Designing a minibinder for a Chitinibacter protein

The surface we are looking at belongs to an L,D-transpeptidase Cds6 family protein from Chitinibacter. It is a patch where loops meet helices and strands, mixing glutamines, an asparagine and charged side chains with a few hydrophobic ones.

Here is the target: MGKIFLAYSSALLISLQPAVWAAESPTLLRSQSAKAIDALLEQWSSAWQQQLLKPYLASYADTFTPEGGLTLAQWRTQREQRVLAGEFVQIRLRDVEIVAQQLDTAEVRFVQDYRSNLLRERNRKTLWLVREHGQWKIQRELAAPAP

And here is the starting binder, 64 residues with two helices joined by a loop: MDEEFIEEVRREFRRAFRDFLRRVRRSLEEGFMTPSELPMAFESFLQKFLRKVAEEVEDRLANQ

A model of the two together, with the target as the first chain:
Amino acid sequence: MGKIFLAYSSALLISLQPAVWAAESPTLLRSQSAKAIDALLEQWSSAWQQQLLKPYLASYADTFTPEGGLTLAQWRTQREQRVLAGEFVQIRLRDVEIVAQQLDTAEVRFVQDYRSNLLRERNRKTLWLVREHGQWKIQRELAAPAP
Amino acid sequence: MDEEFIEEVRREFRRAFRDFLRRVRRSLEEGFMTPSELPMAFESFLQKFLRKVAEEVEDRLANQ
């Protein structure tokens, strides 16, 4: 399928050919996806820090599946309490790594520091991302305590 | 925005702010919050309150 990027007719854009075919390179496409994934993480953590439940939940895929045997309803209740609780929330993501990336899926790992006036917690997180309707969303989320 | 609405916002703010300060005092006394975190907590409280006011104003404008 990478041949599709190189199969564009050379007769289409004679005057500006270098800019057109450079924009379709596999390296550029991976870079654009990585930037979009970073934007998802920023939107997700920012919504959490602002304690905005609806924007926070919008980062999750229609196909999202909770871990740990939770039903979707149980997960949503727990997350609603976590997002809305406290007088402030501060989120810091460190050591963000895209450990696997394909066209419509990705796996991201990072250390997450959560701080509020109720709780301080550090977790190692893995997010499995999918692209839905052109947008990256969280399909699975796993957290484990970190030192 | 009429005077009755402005006065209701003032009353709501006084009540909400008093309750907020009581919760902050408890957090400080119990060691769950440090004084250096007060500006962040204050800003979060104000943003949540002001978003509620903005939603009310927007609703009033939509009903014109």

On the target, the patch takes in Q49 through L52 and K54, then L84 and G86 through Q90, and finally R115 and N117. Every structure and every verdict on binding comes from a computed prediction, not a measurement. We compare each candidate with the working design, the best so far. For now that is the starting binder, which has no reliable placement on the target.

Our first candidate is T34L, and it ranks about the same. A small polar side chain in the binder's loop becomes hydrophobic, but the placement stays uncertain, and we keep threonine.

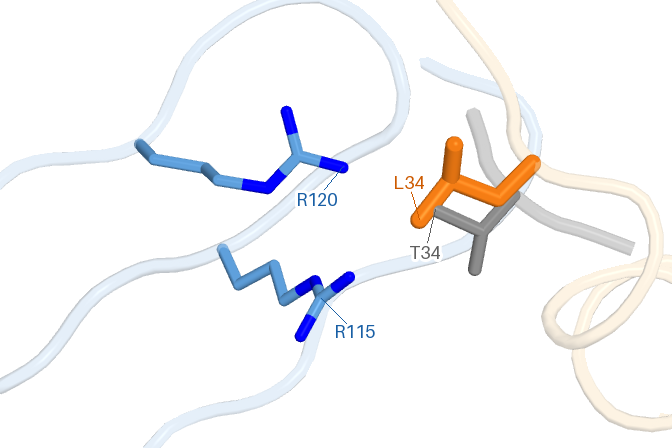
T34L is shown with target R115 and R120, with the old side chain gray, the new one orange and target residues blue. Dashes in these pictures mark polar contacts in a single prediction; only those that persist from model to model count as bonds in the text.

Next, A41S+K48R ranks worse. Both mutations lie in the second helix, one adding a hydroxyl and the other reshaping a positive charge. We cannot separate their effects.

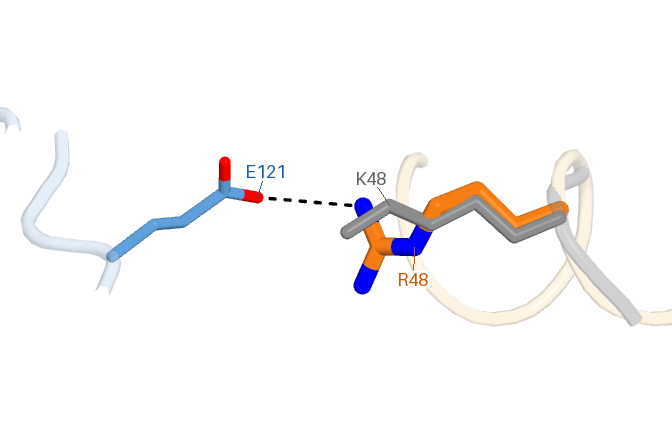
K48R is shown with target E121, the old binder overlaid on the new pose.

A41F comes out behind in the prediction. It puts a bulky ring on the second helix, though without a trustworthy pose we cannot say whether crowding is the cause.

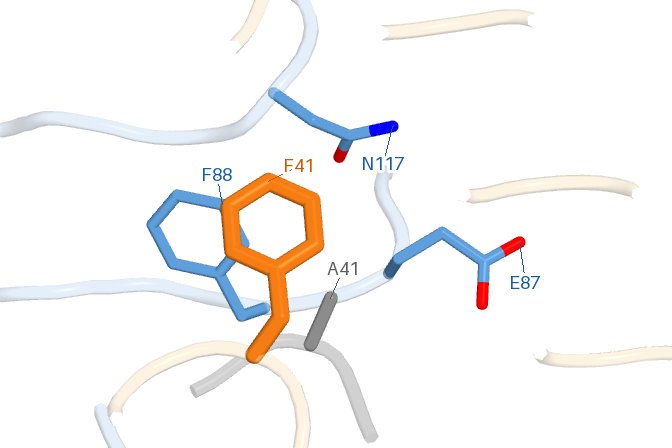
A41F is shown with target E87, F88 and N117.

R51Q is predicted to be harmless. Removing this positive charge from the binder's second helix does nothing to settle the pose, so the working design stands.

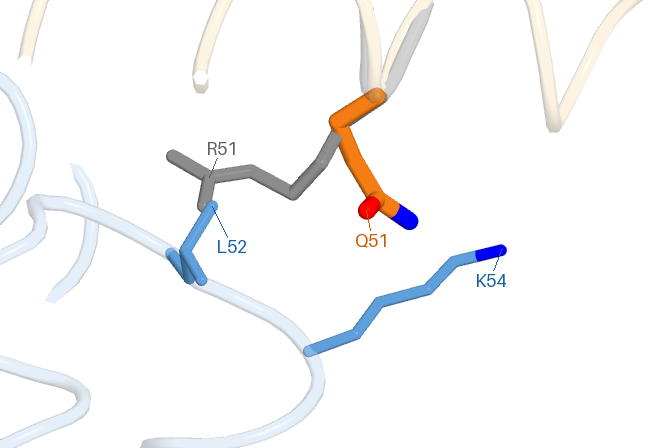
R51Q is shown with target L52 and K54, the old binder overlaid on the new pose.

E37Q is expected to hurt. An acid early in the second helix becomes a neutral amide of similar size. The charge may matter, but we have no dependable contacts to check.

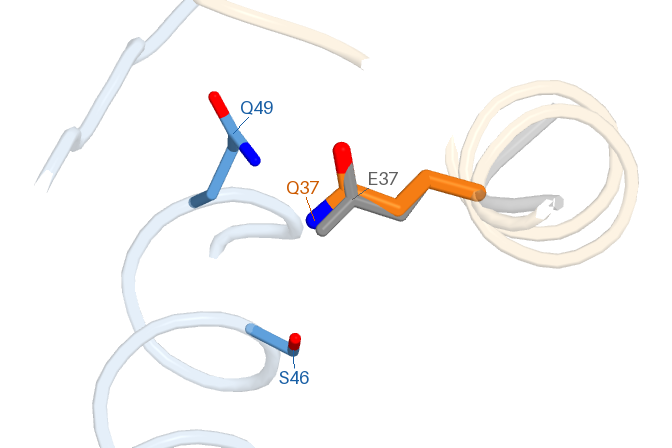
E37Q is shown with target S46 and Q49, the old binder overlaid on the new pose.

With R23Y+A41S, the binder ranks lower. The first helix trades a positive charge for an aromatic ring while the second gains a hydroxyl. The placement is still unresolved, and either mutation could be responsible.

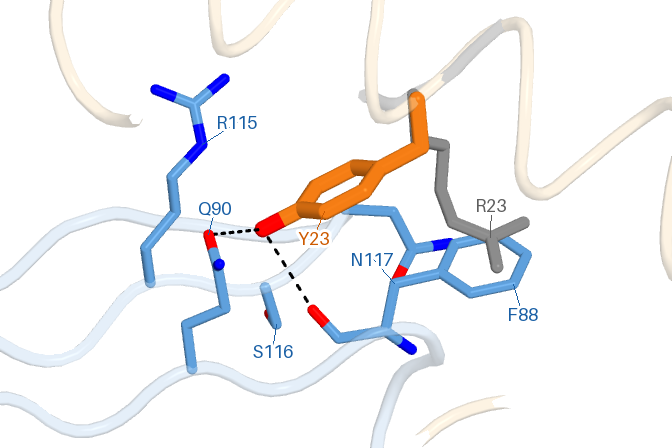
R23Y is shown with target F88, Q90, R115 and N117, the old binder overlaid on the new pose.

E37S ranks worse. This time the side chain loses length as well as charge, again with no reliable interface to explain the result.

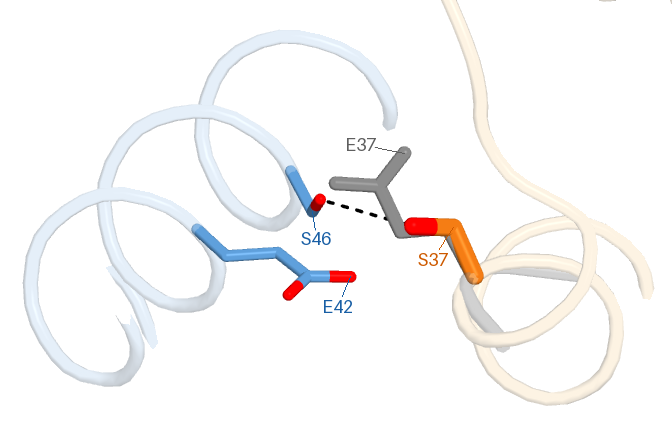
E37S is shown with target E42 and S46, the old binder overlaid on the new pose.

Now S27N, which ranks better and becomes the working design. We have a credible pose, with this first-helix asparagine just brushing target E87 and N117. An amide reaches farther than serine's hydroxyl and may suit these polar neighbors, although such light contact hardly explains the gain.

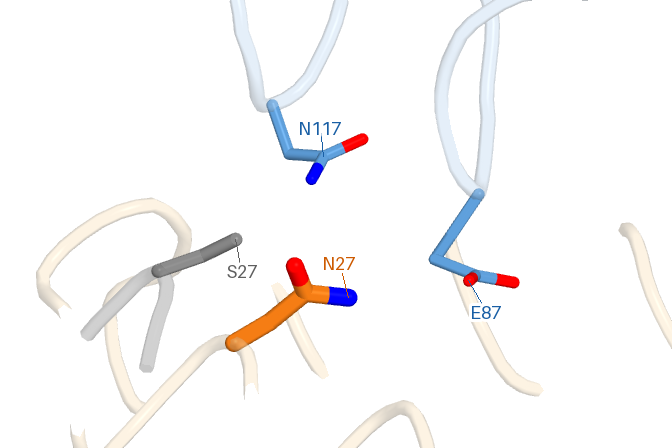
S27N is shown with target E87 and N117.

F32K+E37D comes out ahead in the prediction. In the binder's loop, F32 rested against target L118 and made a backbone hydrogen bond to target N117; lysine simply lies against N117. At binder position 37, the shorter acid keeps its contact with target F88 and its salt bridge to target R115, but gives up the one to R120. Elsewhere, binder N27 now hydrogen-bonds to target N117, and binder S44 leaves target F88 and gains a hydrogen bond to target Q51. Those new bonds may outweigh the losses. We carry both mutations forward without crediting either alone.

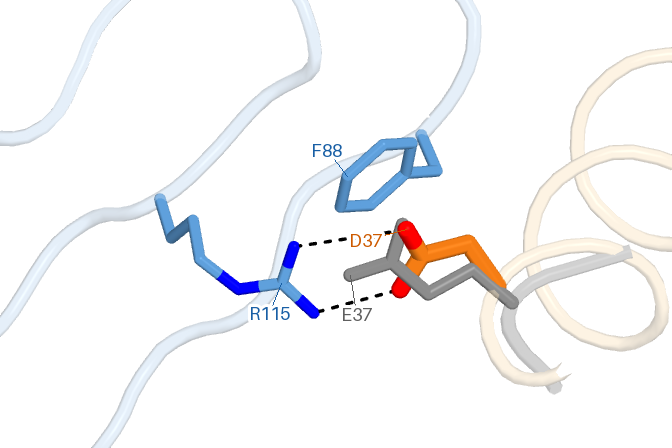
E37D is shown with target F88 and R115, the old binder overlaid on the new pose.

E43N is predicted to be helpful, and we keep it. An acid on the second helix becomes a shorter, neutral amide. Both only graze target Q50, so the contacts leave this gain unexplained.

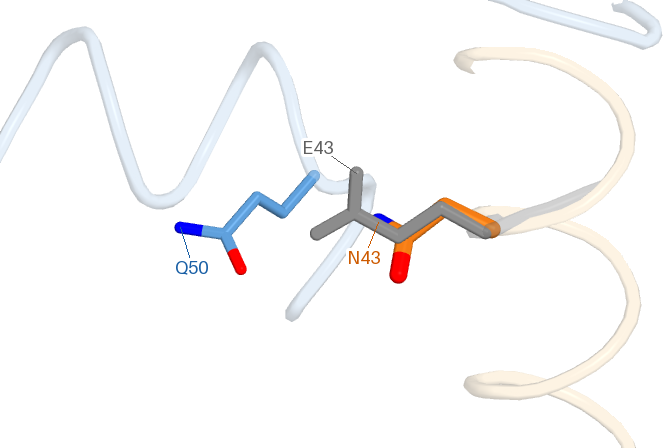
E43N is shown with target Q50.

D37N ranks lower. Asparagine has nearly the shape of aspartate and still sits against target F88, but the salt bridge to target R115 is gone. This close comparison suggests that the charge contributes.

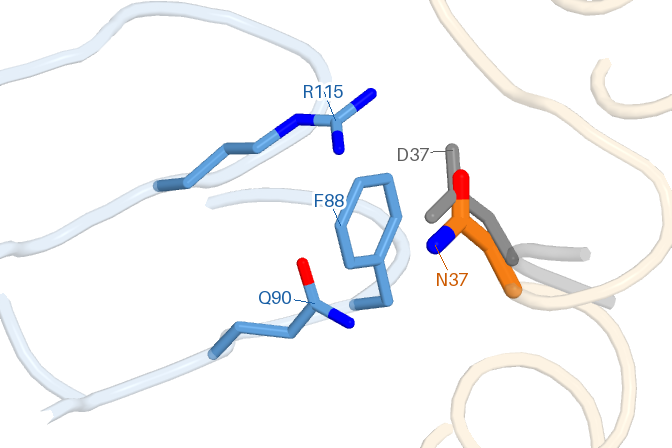
D37N is shown with target F88, Q90 and R115.

At the same position, D37M ranks about level with the working design. The salt bridge disappears here too, but the pose shifts and methionine touches both target F88 and N117. Binder N27 loses its hold on target N117. Binder K32 swaps its packing there for a backbone hydrogen bond and reaches target L118, while binder M33 also meets target N117. A long hydrophobic side chain in a rearranged interface apparently makes up for the missing charge. We stay with aspartate.

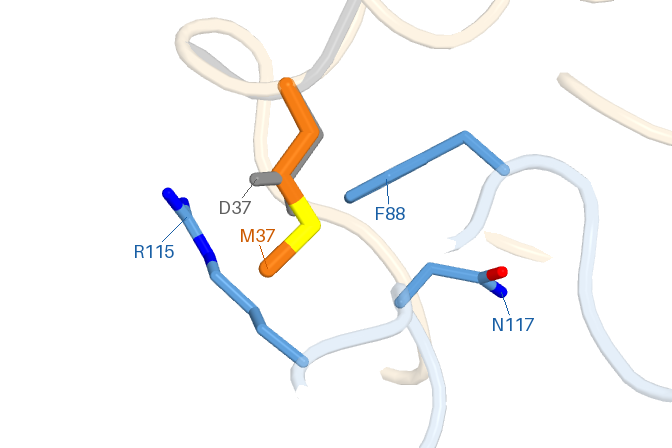
D37M is shown with target F88, R115 and N117, the old binder overlaid on the new pose.

D37A ranks far worse. Where aspartate engaged target F88 and R115, we now have only a methyl group, and the binder can no longer be placed with confidence. Alanine offers neither aspartate's charge nor methionine's reach, which plausibly explains the size of the drop.

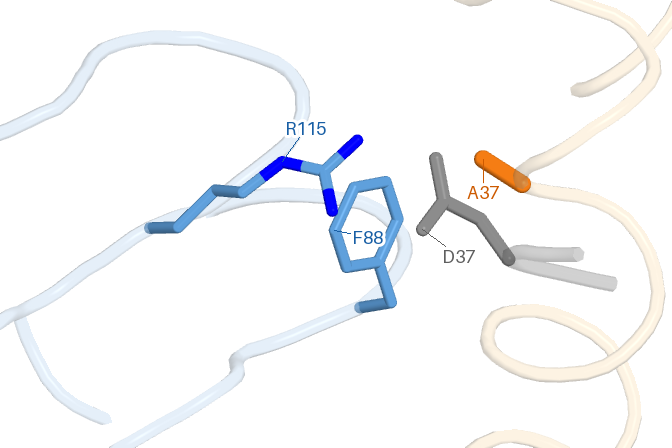
D37A is shown with target F88 and R115.

Q47N comes out far ahead in the prediction and joins the working design. This second-helix amide becomes one carbon shorter, stays against target L52, and gains a hydrogen bond to the backbone of target Q50. The likely lesson is geometric: backbone groups have little freedom to move, so a side chain needs a suitable length to meet them.

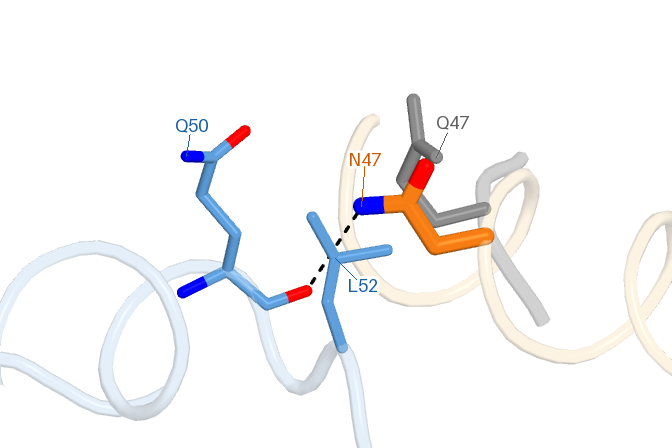
Q47N is shown with target Q50 and L52.

R23D+A41G is expected to hurt badly. On the binder's first helix, R23 formed a salt bridge with target E87. Aspartate instead puts two negative charges together, and binder N27 loses its hydrogen bond to target N117. Binder position 41 only skims target E87 and F88 either way, although glycine can destabilize a helix. Repulsion is a reasonable suspect, but this candidate does not isolate it.

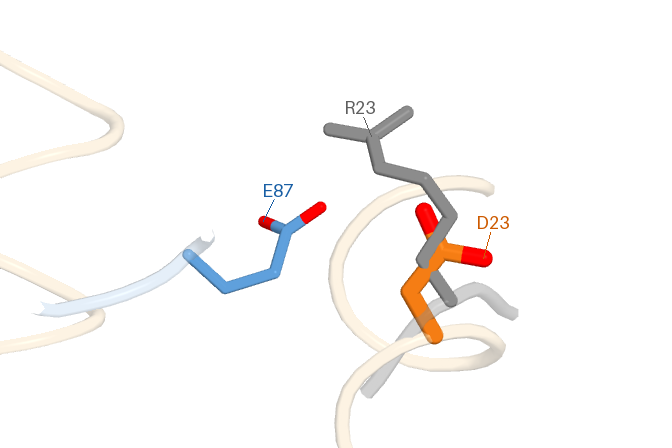
R23D is shown with target E87.

S44L ranks far lower. The second-helix serine hydrogen-bonded to target Q51; leucine touches target Q50 and Q51, but its side chain cannot make that bond. Binder N47 also loses its links to target Q50 and L52, and binder K48 loses its bond to the backbone of target L84. New contacts appear, binder M33 with target N117 and binder R51 with target L52, yet they seem a poor exchange for a network of hydrogen bonds.

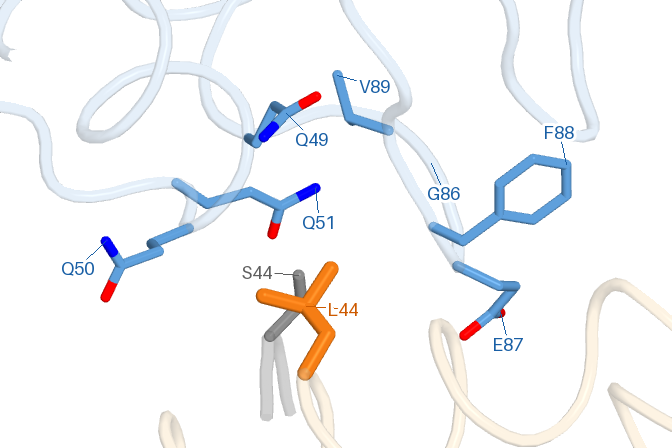
S44L is shown with target Q49 through Q51 and G86 through V89.

N47F is predicted to be very harmful. The ring lies against target Q50 and L52, but the hydrogen bond to the Q50 backbone is lost. Binder K48 also stops packing against target L84, while binder M33 gains contact with target N117. Glutamine, asparagine and phenylalanine all reach target L52, so the hydrogen bond is probably what sets asparagine apart.

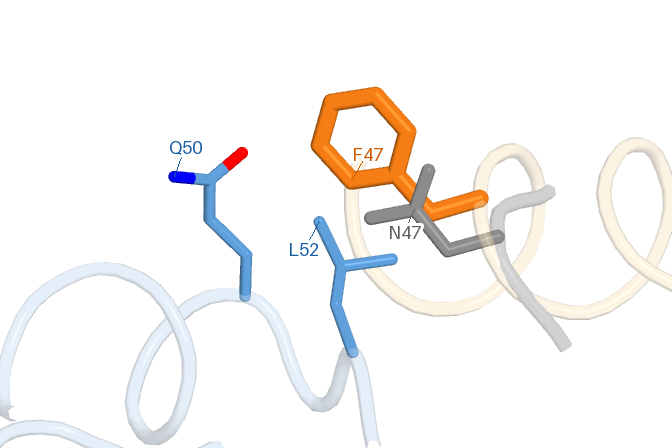
N47F is shown with target Q50 and L52.

K48A comes out far behind in the prediction. This second-helix lysine lay along target Q51 and L84 and hydrogen-bonded to the target backbone at L84 and G86. Alanine can do little of this, and the pose becomes uncertain. That suggests an anchor, with a long chain for packing and a charged tip for backbone carbonyls.

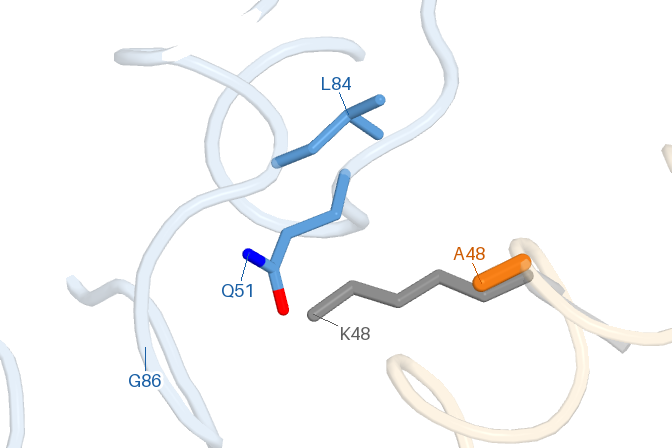
K48A is shown with target Q51, L84 and G86, the variant overlaid on the earlier design's pose.

F20L+R23K ranks worse. On the first helix, position 20 has only glancing contact with target E87 before and after, and lysine preserves arginine's salt bridge to that residue. However, binder N27 loses its hydrogen bond to target N117. That may be the cost, though we cannot assign it to either mutation.

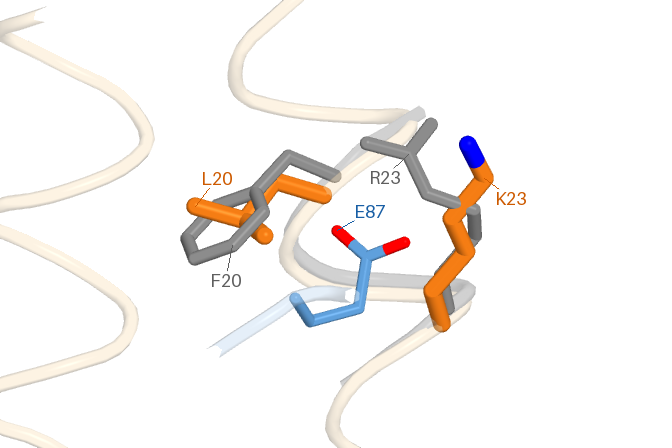
F20L+R23K is shown with target E87.

The best design overall therefore carries S27N+F32K+E37D+E43N+Q47N. It ranks far better than the start, and its interface is predicted with confidence.

Here is its sequence: MDEEFIEEVRREFRRAFRDFLRRVRRNLEEGKMTPSDLPMAFNSFLNKFLRKVAEEVEDRLANQ

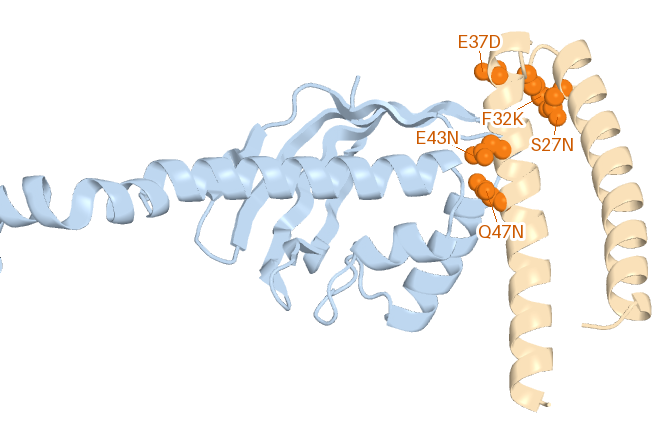
The whole final complex has the target in pale blue and the binder in pale orange, with side chains that differ from the start as orange spheres.

So what does this target want? The predictions favor well-placed hydrogen bonds from the binder's second helix: a small serine at 44 for target Q51, asparagine at 47 for the backbone of target Q50, and lysine at 48 for the target backbone at L84 and G86. At 37 they favor aspartate facing target R115, with methionine a comparable alternative in a shifted pose. On the first helix, they favor arginine at 23 opposite target E87 and asparagine at 27 beside target N117.

Around those positions, binder M33 and M40 cover target F88, although neither is varied here. Binder K32 rests against target N117, and asparagine is preferred to glutamate at binder position 43 for reasons the contacts do not reveal.

The predictions discourage bulky hydrophobic side chains at binder positions 41, 44 and 47, alanine at 37 or 48, neutral polar replacements for the acid at 37, and probably a negative charge at 23. Above all, they favor keeping the hydrogen bonds of binder S44, N47 and K48 intact.